# Substitutions in a nanobody against the aniline dioxygenase beta-subunit

The target is the bacterial aniline dioxygenase beta-subunit.

Target sequence: MNNNKDLSIKIVDPSAVNLAYYQEIKQYSDYFWNLSNLGEPALDHKINMFLTKEARLLDQQCFDEWLTLFLEDGCYWIPGSMPAASPASEATYEFHDIRRLKDRIVRLQTGFAYSQIPVSKTNRILGAPEVWAVPGSSEGFLVRTSFIVFESRDGKSQVLSGWYGYVIIKDNDELKIKMKQINLNDCLSPQGNNSFFL

Starting nanobody, numbered sequentially along the chain: QVQLVESGGGLVQAGGSLRLSCAASRSISSFNIMGWYRQAPGKQRELVADILRNGNPYYADSVKGRFTIARDNAKNTAYLQMNSLKPEDTAVYYCNAFRSGGSIGSLWGQGTQVTVSS

Co-folded model of the target and the binder:
């Protein structure tokens, strides 16, 4: 029992996801925390080029195209603990399915036009990715890479760092994101800013 | 190419019902997400409800239990059934559809006025 906290399960979007979905995503996260061997280098350029494309789309604010990299049942997850608790737990900083990501993109785009809010400019640097097969899958890959994101807005700058844990699925000869997990090194404050994506 | 046209708005007394329709000029099965936003004067446009291709809906807290969204891919149409309307629901309602193939991004309808009088 968390003292003085609501014990109810946090359901971010009950109409889009259910308990079985959260359990599936938690299992993917658990794979990253139970790996005992080094992953293979991403010798196939497709993984490297995919991650490079995702980073560039985000840094160029091409958010609509970035969203197309996700499966329809894909998710974006910033856990608040290491190892990550269930996405439904109160420890989660952010958990968005594709519809919540799309709504956040719409709010960002309409907010810029309506209020002329300063735009966040980001540059992201990725480490060399490691790759494993998803257990029991011929088309799923676990992909881990370090990141540094430099963000500047209205004359102020910050640096965020950590590692990404992806589940990437080969879908009709294209790569798609099933899960993007953002594991921040500095978990001292939640990221509540809707001006950019990690 | 694809055009979205809203219909079904109008003036209604509090407690009443309206059904909005959004007709797409082509099959909406190509849209990943379809739904409605609303904008009251002086406020930012806000999500009301959306629905994934597989039929899973989402509702904003302010409309849960009162509004129902559905899509009919055979008719290229999405619907928003709005029951138990309140004056706070007064806004222009915009159909929105997102697609990840062809012309990527959001498509918007022209909007339909919903006015709820006390």
């Amino acid at each position: 029992m968390n003292n003085n906290k609501d014990l109810s399960i946090k359901i971010v979007d009950p109409s889009a996801v259910n308990l079985a979905y959260y359990q599936e995503i938690k299992q993917y996260s658990d794979y990253f925390w139970n790996l005992s061997n080094l992953g293979e280098p991403a010798l196939d350029h497709k993984i490297n080029m995919f991650l490079t494309k995702e980073a560039r789309l985000l840094d160029q604010q091409c958010f609509d195209e970035w969203l197309t990299l996700f499966l329809e049942d894909g998710c974006y997850w910033i856990p608040g603990s290491m190892p990550a608790a269930s996405p439904a737990s109160e420890a989660t900083y952010e958990f968005h399915d594709i519809r919540r990501l799309k709504d956040r993109i719409v709010r960002l785009q309409t907010g810029f036009a309506y209020s002329q809010i300063p735009v966040s400019k980001t540059n992201r640097i990725l480490g060399a990715p490691e790759v494993w097969a998803v257990p029991g899958s011929s088309e799923g890959f676990l992909v881990r890479t370090s990141f540094i994101v430099f963000e500047s807005r209205d004359g102020k700058s910050q640096v965020l760092s950590g590692w990404y844990g992806y589940v990437i699925i080969k879908d009709n000869d294209e790569l798609k994101i099933k899960m993007k997990q953002i594991n921040l090194n500095d978990c001292l404050s939640p990221q509540g800013n809707n001006s950019f994506f990690l | 190419q694809v055009q979205l046209v809203e219909s079904g708005g109008g003036l209604v007394q509090a407690g009443g019902s309206l059904r909005l329709s959004c007709a797409a000029s082509r099959s909406i099965s190509s849209f990943n997400i379809m739904g409605w936003y609303r904008q009251a004067p002086g406020k930012q446009r806000e999500l009301v409800a959306d629905i994934l291709r597989n039929g899973n809906p989402y509702y904003a807290d302010s409309v849960k239990g009162r509004f129902t969204i559905a899509r009919d891919n055979a008719k290229n149409t999405a619907y928003l059934q709005m029951n138990s309307l309140k004056p706070e629901d007064t806004a222009v309602y915009y159909c929105n559809a997102f697609r990840s193939g062809g012309s990527i991004g959001s498509l918007w309808g022209q909007g339909t006025q919903v006015t709820v009088s006390s």

All structures and binding outcomes here come from computational predictions, and none was measured.

## L52E, R53K and I104L

Binding-wise, the L52E/R53K/I104L variant was predicted to be badly impaired relative to the starting design. In CDR2, L52 had rested against the target's R99, and R53 had formed a salt bridge with its E72. In CDR3, I104 had touched the target's helical D64 and T68. The variant could not be placed reliably, so its contacts cannot single out a culprit. The start remained the working design.

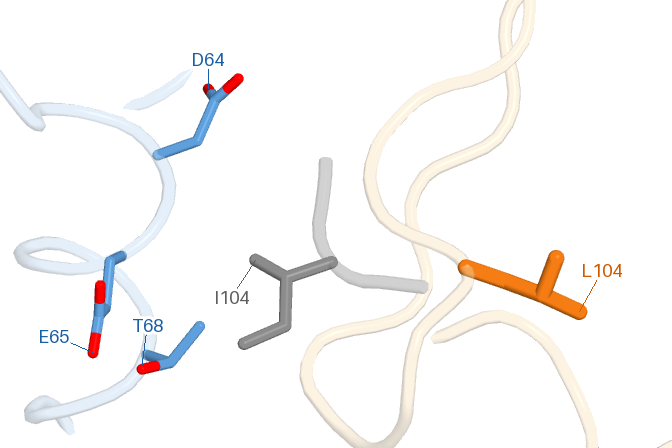
I104L overlaid on the earlier pose near target D64, E65 and T68, with the old side chain gray, the new one orange and target residues blue. These views use one predicted model apiece and draw its polar contacts as dashes; the discussion ignores those that don't recur across predictions.

## F98K

The F98K variant showed far poorer predicted binding and was dropped. This CDR3 phenylalanine had lain against the target's D64, L67, T68 and K102, bridging two helices. No dependable pose emerged, but lysine plausibly lost the ring's broad nonpolar surface while bringing a like charge near the target's K102.

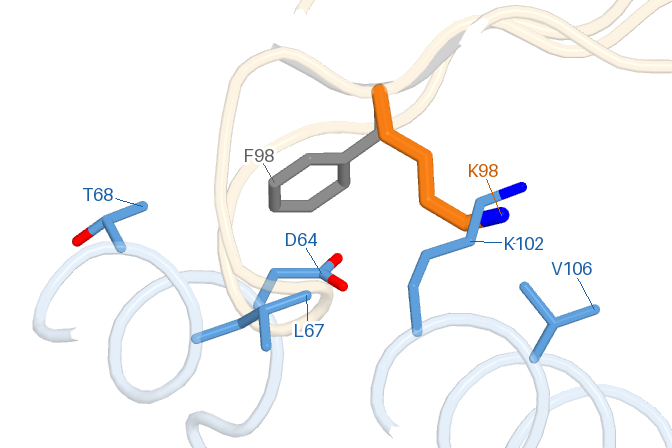
F98K overlaid on the earlier pose, with target D64, L67, T68, K102 and V106.

## P57S

P57S weakened predicted binding and was not kept. The backbone of this CDR2 proline had hydrogen-bonded to the target's R99, which serine only grazed. The pose shifted, and the binder's I33 also lost contact with that arginine. Proline's rigidity may have helped hold the loop in position.

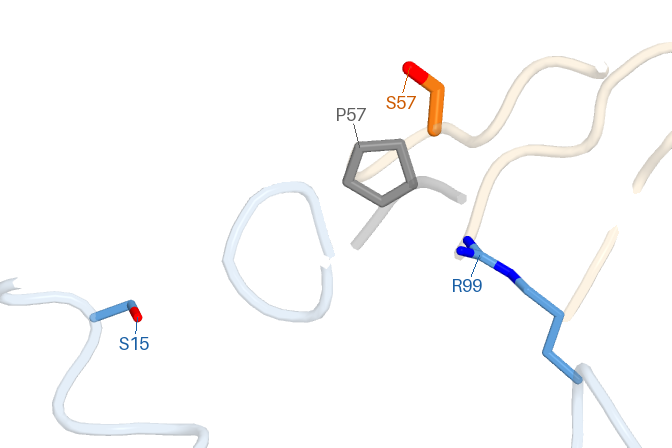
P57S with target S15 and R99.

## I33D

Computationally, the binder carrying I33D bound very unfavorably compared with the working design, and it was discarded. In CDR1, I33 had nestled against the target's I98, R99 and K102. Despite the positive charges nearby, aspartate yielded no trustworthy pose. This spot probably needs a hydrophobic partner for the target's isoleucine and the carbon stems of its basic residues.

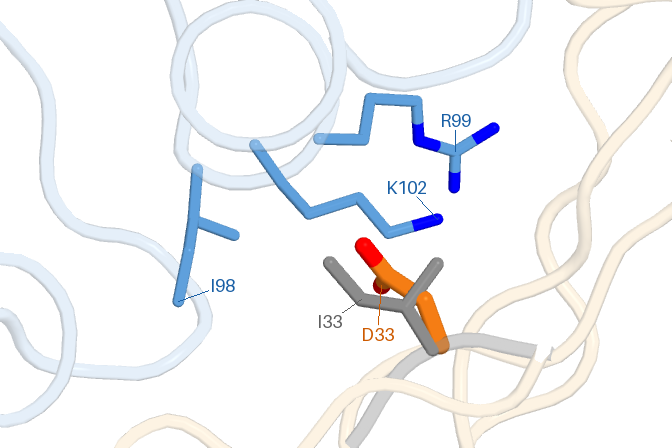
I33D overlaid on the earlier pose, with target I98, R99 and K102.

## N32D, Y58R and F98L

Honestly, the N32D/Y58R/F98L mutant looked like a big step backward in the prediction, and it was set aside. N32 in CDR1 had brushed the target's E72, Y58 in CDR2 had met its D13 and R99, and F98 had spanned its two helices. The new pose was too uncertain to read. Like charges beside the target's E72 and R99 could have hurt, as could losing the aromatic rings.

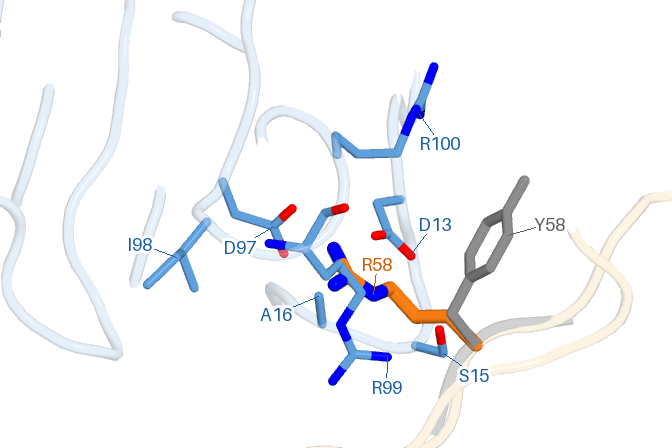
Y58R overlaid on the earlier pose, with target D13, R99 and neighboring residues.

## N32F, N56S and S100L

The N32F/N56S/S100L variant was predicted to bind much more tightly than the working design, and replaced it. Where N32 had only skimmed the target's E72, F32 pressed against both E72 and I98. In CDR3, S100 had touched the target's T68, whereas L100 joined F32 on the same patch. In CDR2, S56 kept the backbone hydrogen bond to the target's R99 and added a hydrogen bond to its S15.

The pose shifted: the binder's G42 gained a backbone hydrogen bond to target Y114, while I33 left target I98 and I104 left target T68. Burying more nonpolar surface is a plausible explanation, though no substitution can take the credit alone.

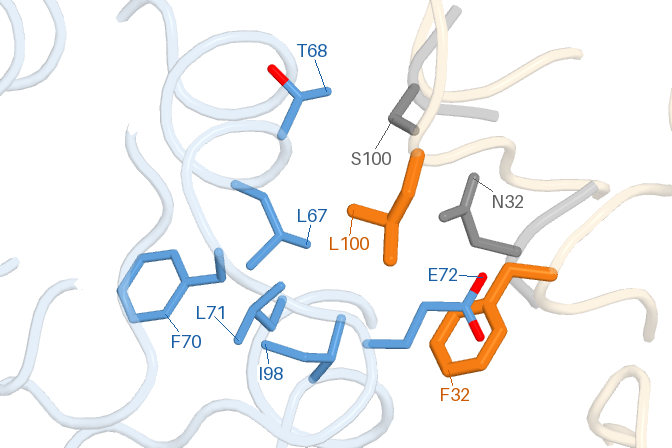
S100L and N32F with target L67, T68, F70, L71, E72 and I98.

## P57F, Y58Q and F98S

Binding-wise, the P57F/Y58Q/F98S variant was severely impaired in the model and went no further. P57 had by now only fleeting contact with the target's R99, while Y58 lay against that arginine and F98 against the target's L67 and K102. No reliable complex was obtained. Swapping both rings for smaller polar groups probably weakened the packing, and losing proline may have loosened CDR2.

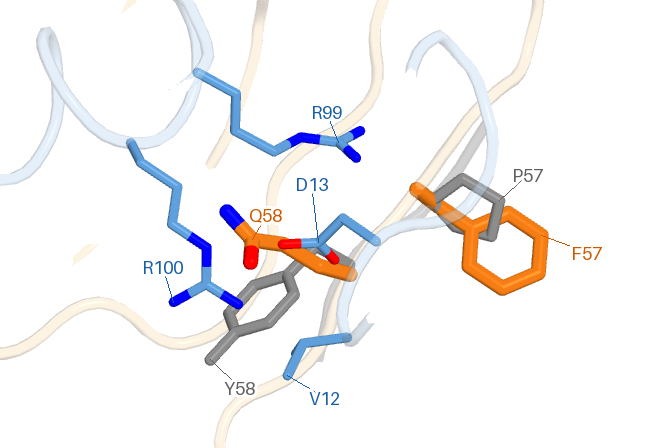
Y58Q and P57F overlaid on the earlier pose, with target V12, D13, R99 and R100.

## Y58K, F98L and L100V

The Y58K/F98L/L100V variant showed poorer computed binding and was rejected. K58 still met the target's R99, but with a like charge. L98 kept the target's L67 and reached D64 and T68, while losing K102. The shorter V100 touched the target's T68 instead of E72 and I98.

The binder's S106 gained a hydrogen bond to target K102, but the framework lost its hydrogen bonds to target D103 and Y114. The smaller CDR3 side chains may have filled the site less well.

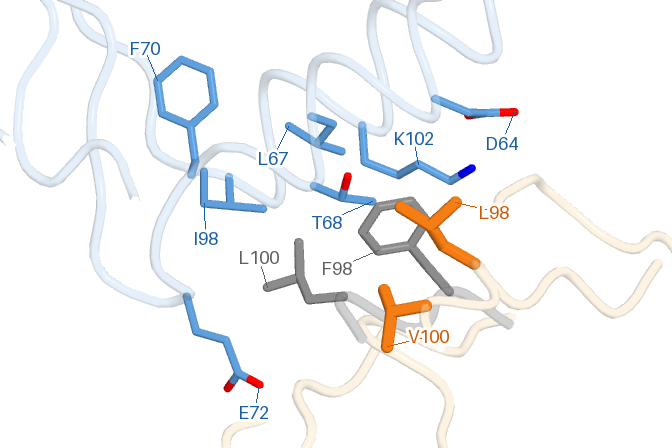
F98L and L100V with target D64, L67, T68, F70, E72, I98 and K102.

## S106G

S106G had essentially no effect on predicted binding, so serine stayed. This CDR3 residue had only grazed the target's D64 and K102. Glycine still brushed D64, and the binder's F98 picked up contact there too. The serine hydroxyl apparently contributed little.

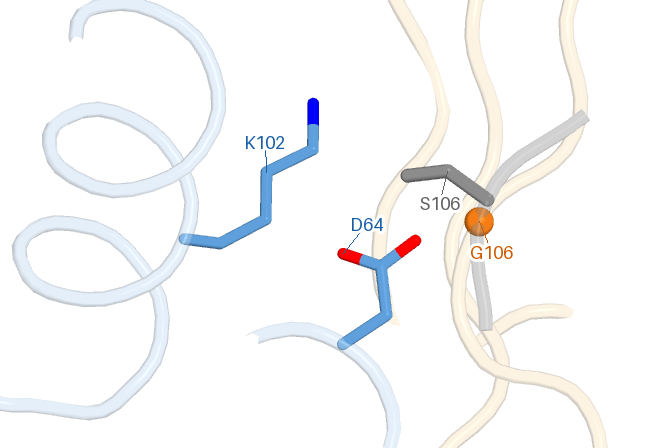
S106G with target D64 and K102.

## R53S

Computationally, the binder carrying R53S bound far less favorably than the working design, which kept its arginine. R53 had reached from CDR2 to form a salt bridge with E72 in a target loop. The short, neutral serine made no lasting contact with the target. Because this substitution came alone, it strongly suggests that the charge pair anchors the interface.

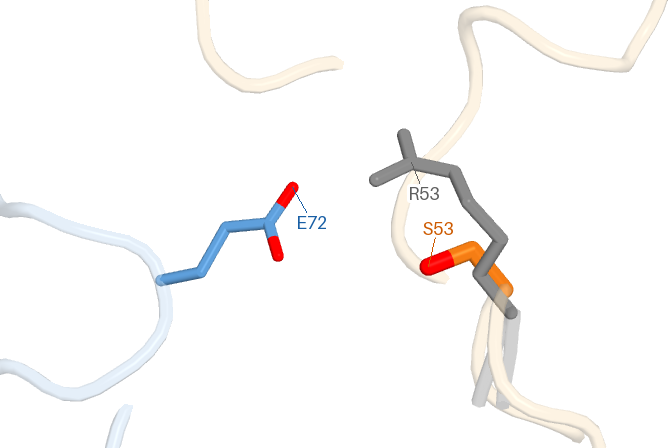
R53S with target E72.

## G105P

The G105P mutant looked like an improvement in predicted binding and became the working design. The CDR3 glycine had made no consistent target contact, whereas proline's ring settled against the target's D64 and T68. That added surface, perhaps with a stiffer loop, seems to have outweighed the contact lost between the binder's Q44 and target Y114.

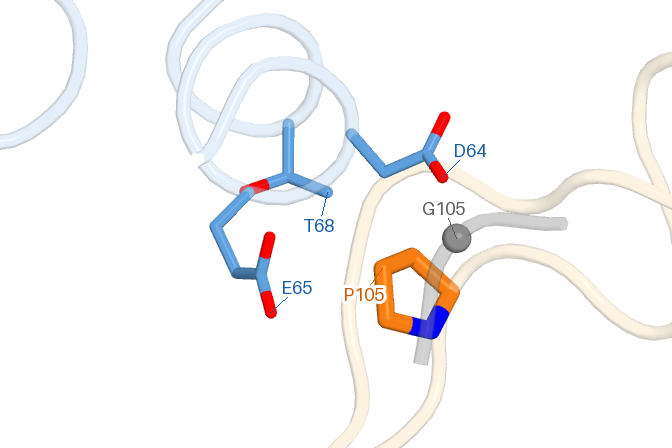
G105P with target D64, E65 and T68.

## Y58F

The Y58F variant was expected to bind about as tightly as the working design and was not adopted. Phenylalanine lay against the target's R99 just as tyrosine had. An aromatic face suits arginine's flat, charged tip, and the hydroxyl appeared dispensable.

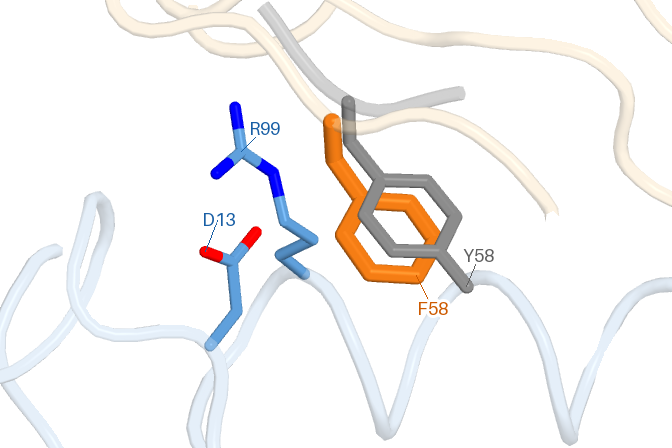
Y58F with target D13 and R99.

## F98Y, L100N and S106T

Binding-wise, the F98Y/L100N/S106T variant was roughly unchanged in the prediction, and the working design stood. Y98 preserved the ring's contacts with the target's L67 and K102 and added T68. L100 had covered the target's T68, E72 and I98, whereas N100 hydrogen-bonded to its F70 backbone and to K176 on a strand. T106 turned a glancing contact with the target's D64 into a hydrogen bond.

Meanwhile, the binder's Q44 lost its hold on target R107 and G111. The new polar interactions may simply have offset the losses.

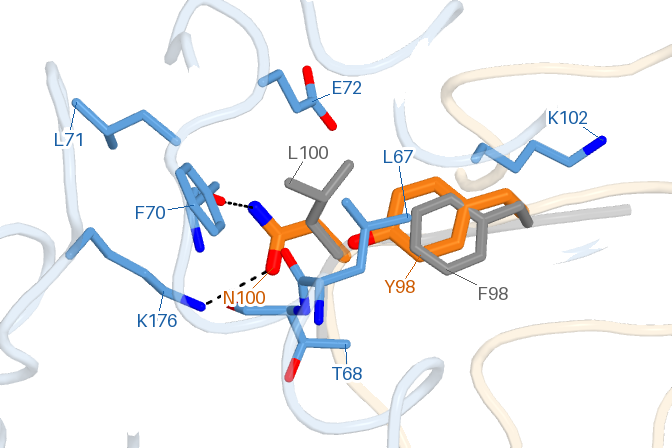
L100N and F98Y with target L67, T68, F70, L71, E72, K102 and K176.

## S56I

The S56I variant showed much the same predicted binding and was not carried forward. Isoleucine added contact with the target's S15 and retained the backbone hydrogen bond to its R99. That bond needs no particular side chain, which may explain the tolerance.

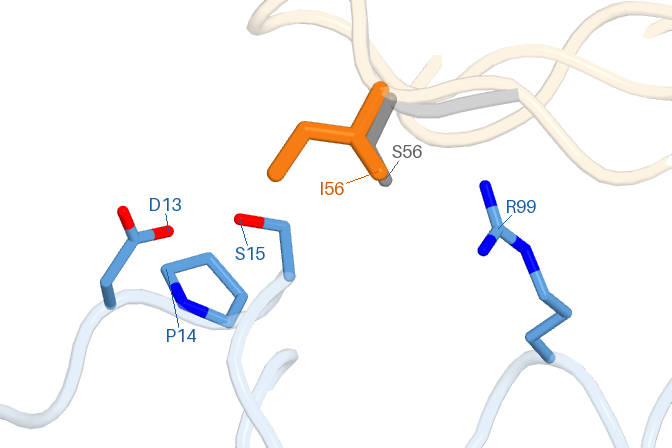
S56I with target D13, P14, S15 and R99.

## F32G, L52V and L100M

Together, F32G, L52V and L100M sharply weakened modelled binding and were discarded. Without the ring, G32 lost the target's I98 and scarcely reached its E72. V52 still touched the target's R99, but the binder's D50 and Y58 no longer nestled against it. M100 kept leucine's contacts and added the target's F70.

New framework contacts with target V106 and Q116 did not compensate. Thinner packing around the target's I98 and R99 is a likely cause, although the substitutions were not separated.

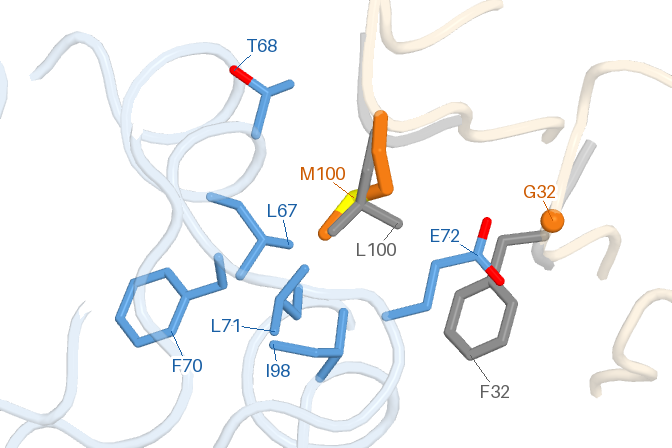
L100M and F32G with target L67, T68, F70, L71, E72 and I98.

## I33L, S56K and P105D

Computationally, the binder carrying I33L, S56K and P105D bound much less favorably than the working design and was not kept. I33 had touched the target's I98, R99 and K102, but leucine retained only K102. K56 kept the backbone bond to the target's R99 and reached its S15, while placing a positive charge near that arginine. D105 held the target's T68 but lost D64, possibly through repulsion.

The binder's F98 gained target T68, and Q44 lost target G111. Poorer fit and clashing charges could both have contributed.

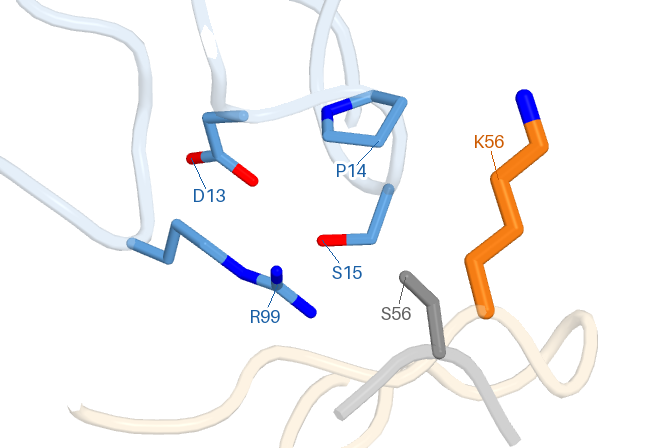
S56K with target D13, P14, S15 and R99.

## The final design

The best design overall carried N32F, N56S, S100L and G105P. It was predicted to bind far better than the start, with a confidently modelled interface.

Final sequence: QVQLVESGGGLVQAGGSLRLSCAASRSISSFFIMGWYRQAPGKQRELVADILRNGSPYYADSVKGRFTIARDNAKNTAYLQMNSLKPEDTAVYYCNAFRLGGSIPSLWGQGTQVTVSS

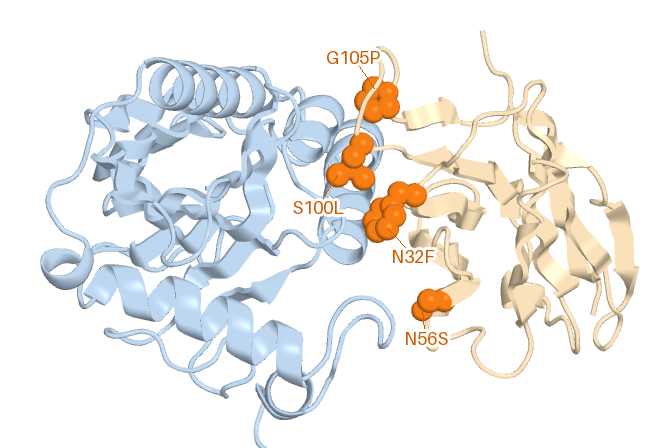
The final complex, with the target pale blue, the binder pale orange and the side chains that differ from the start as orange spheres.

## What this target wants from a binder

The predictions favor nonpolar coverage of the target's helices, secured by charge pairs. Binder F32, I33 and L100 surround target I98, an aromatic residue at binder position 98 spans target L67 and K102, and binder P105 covers target D64 and T68. Binder R53 pairs with target E72. Target R99 takes a salt bridge from binder D50, a backbone hydrogen bond from position 56, and packing from L52 and a ring at 58. The framework's Y37, Q39, Q44, R45, L47 and W108 extend the interface from target D103 to Y114.

The models allow some latitude at binder positions 56 and 106, phenylalanine at 58 and, in combination with other changes, tyrosine at 98 and asparagine at 100. They disfavor aspartate at 33, lysine at 98, and serine in place of R53 or P57. Less certainly, since these changes came in groups, they argue against shrinking the side chains around target I98 or placing like charges beside target D64, E72 and R99.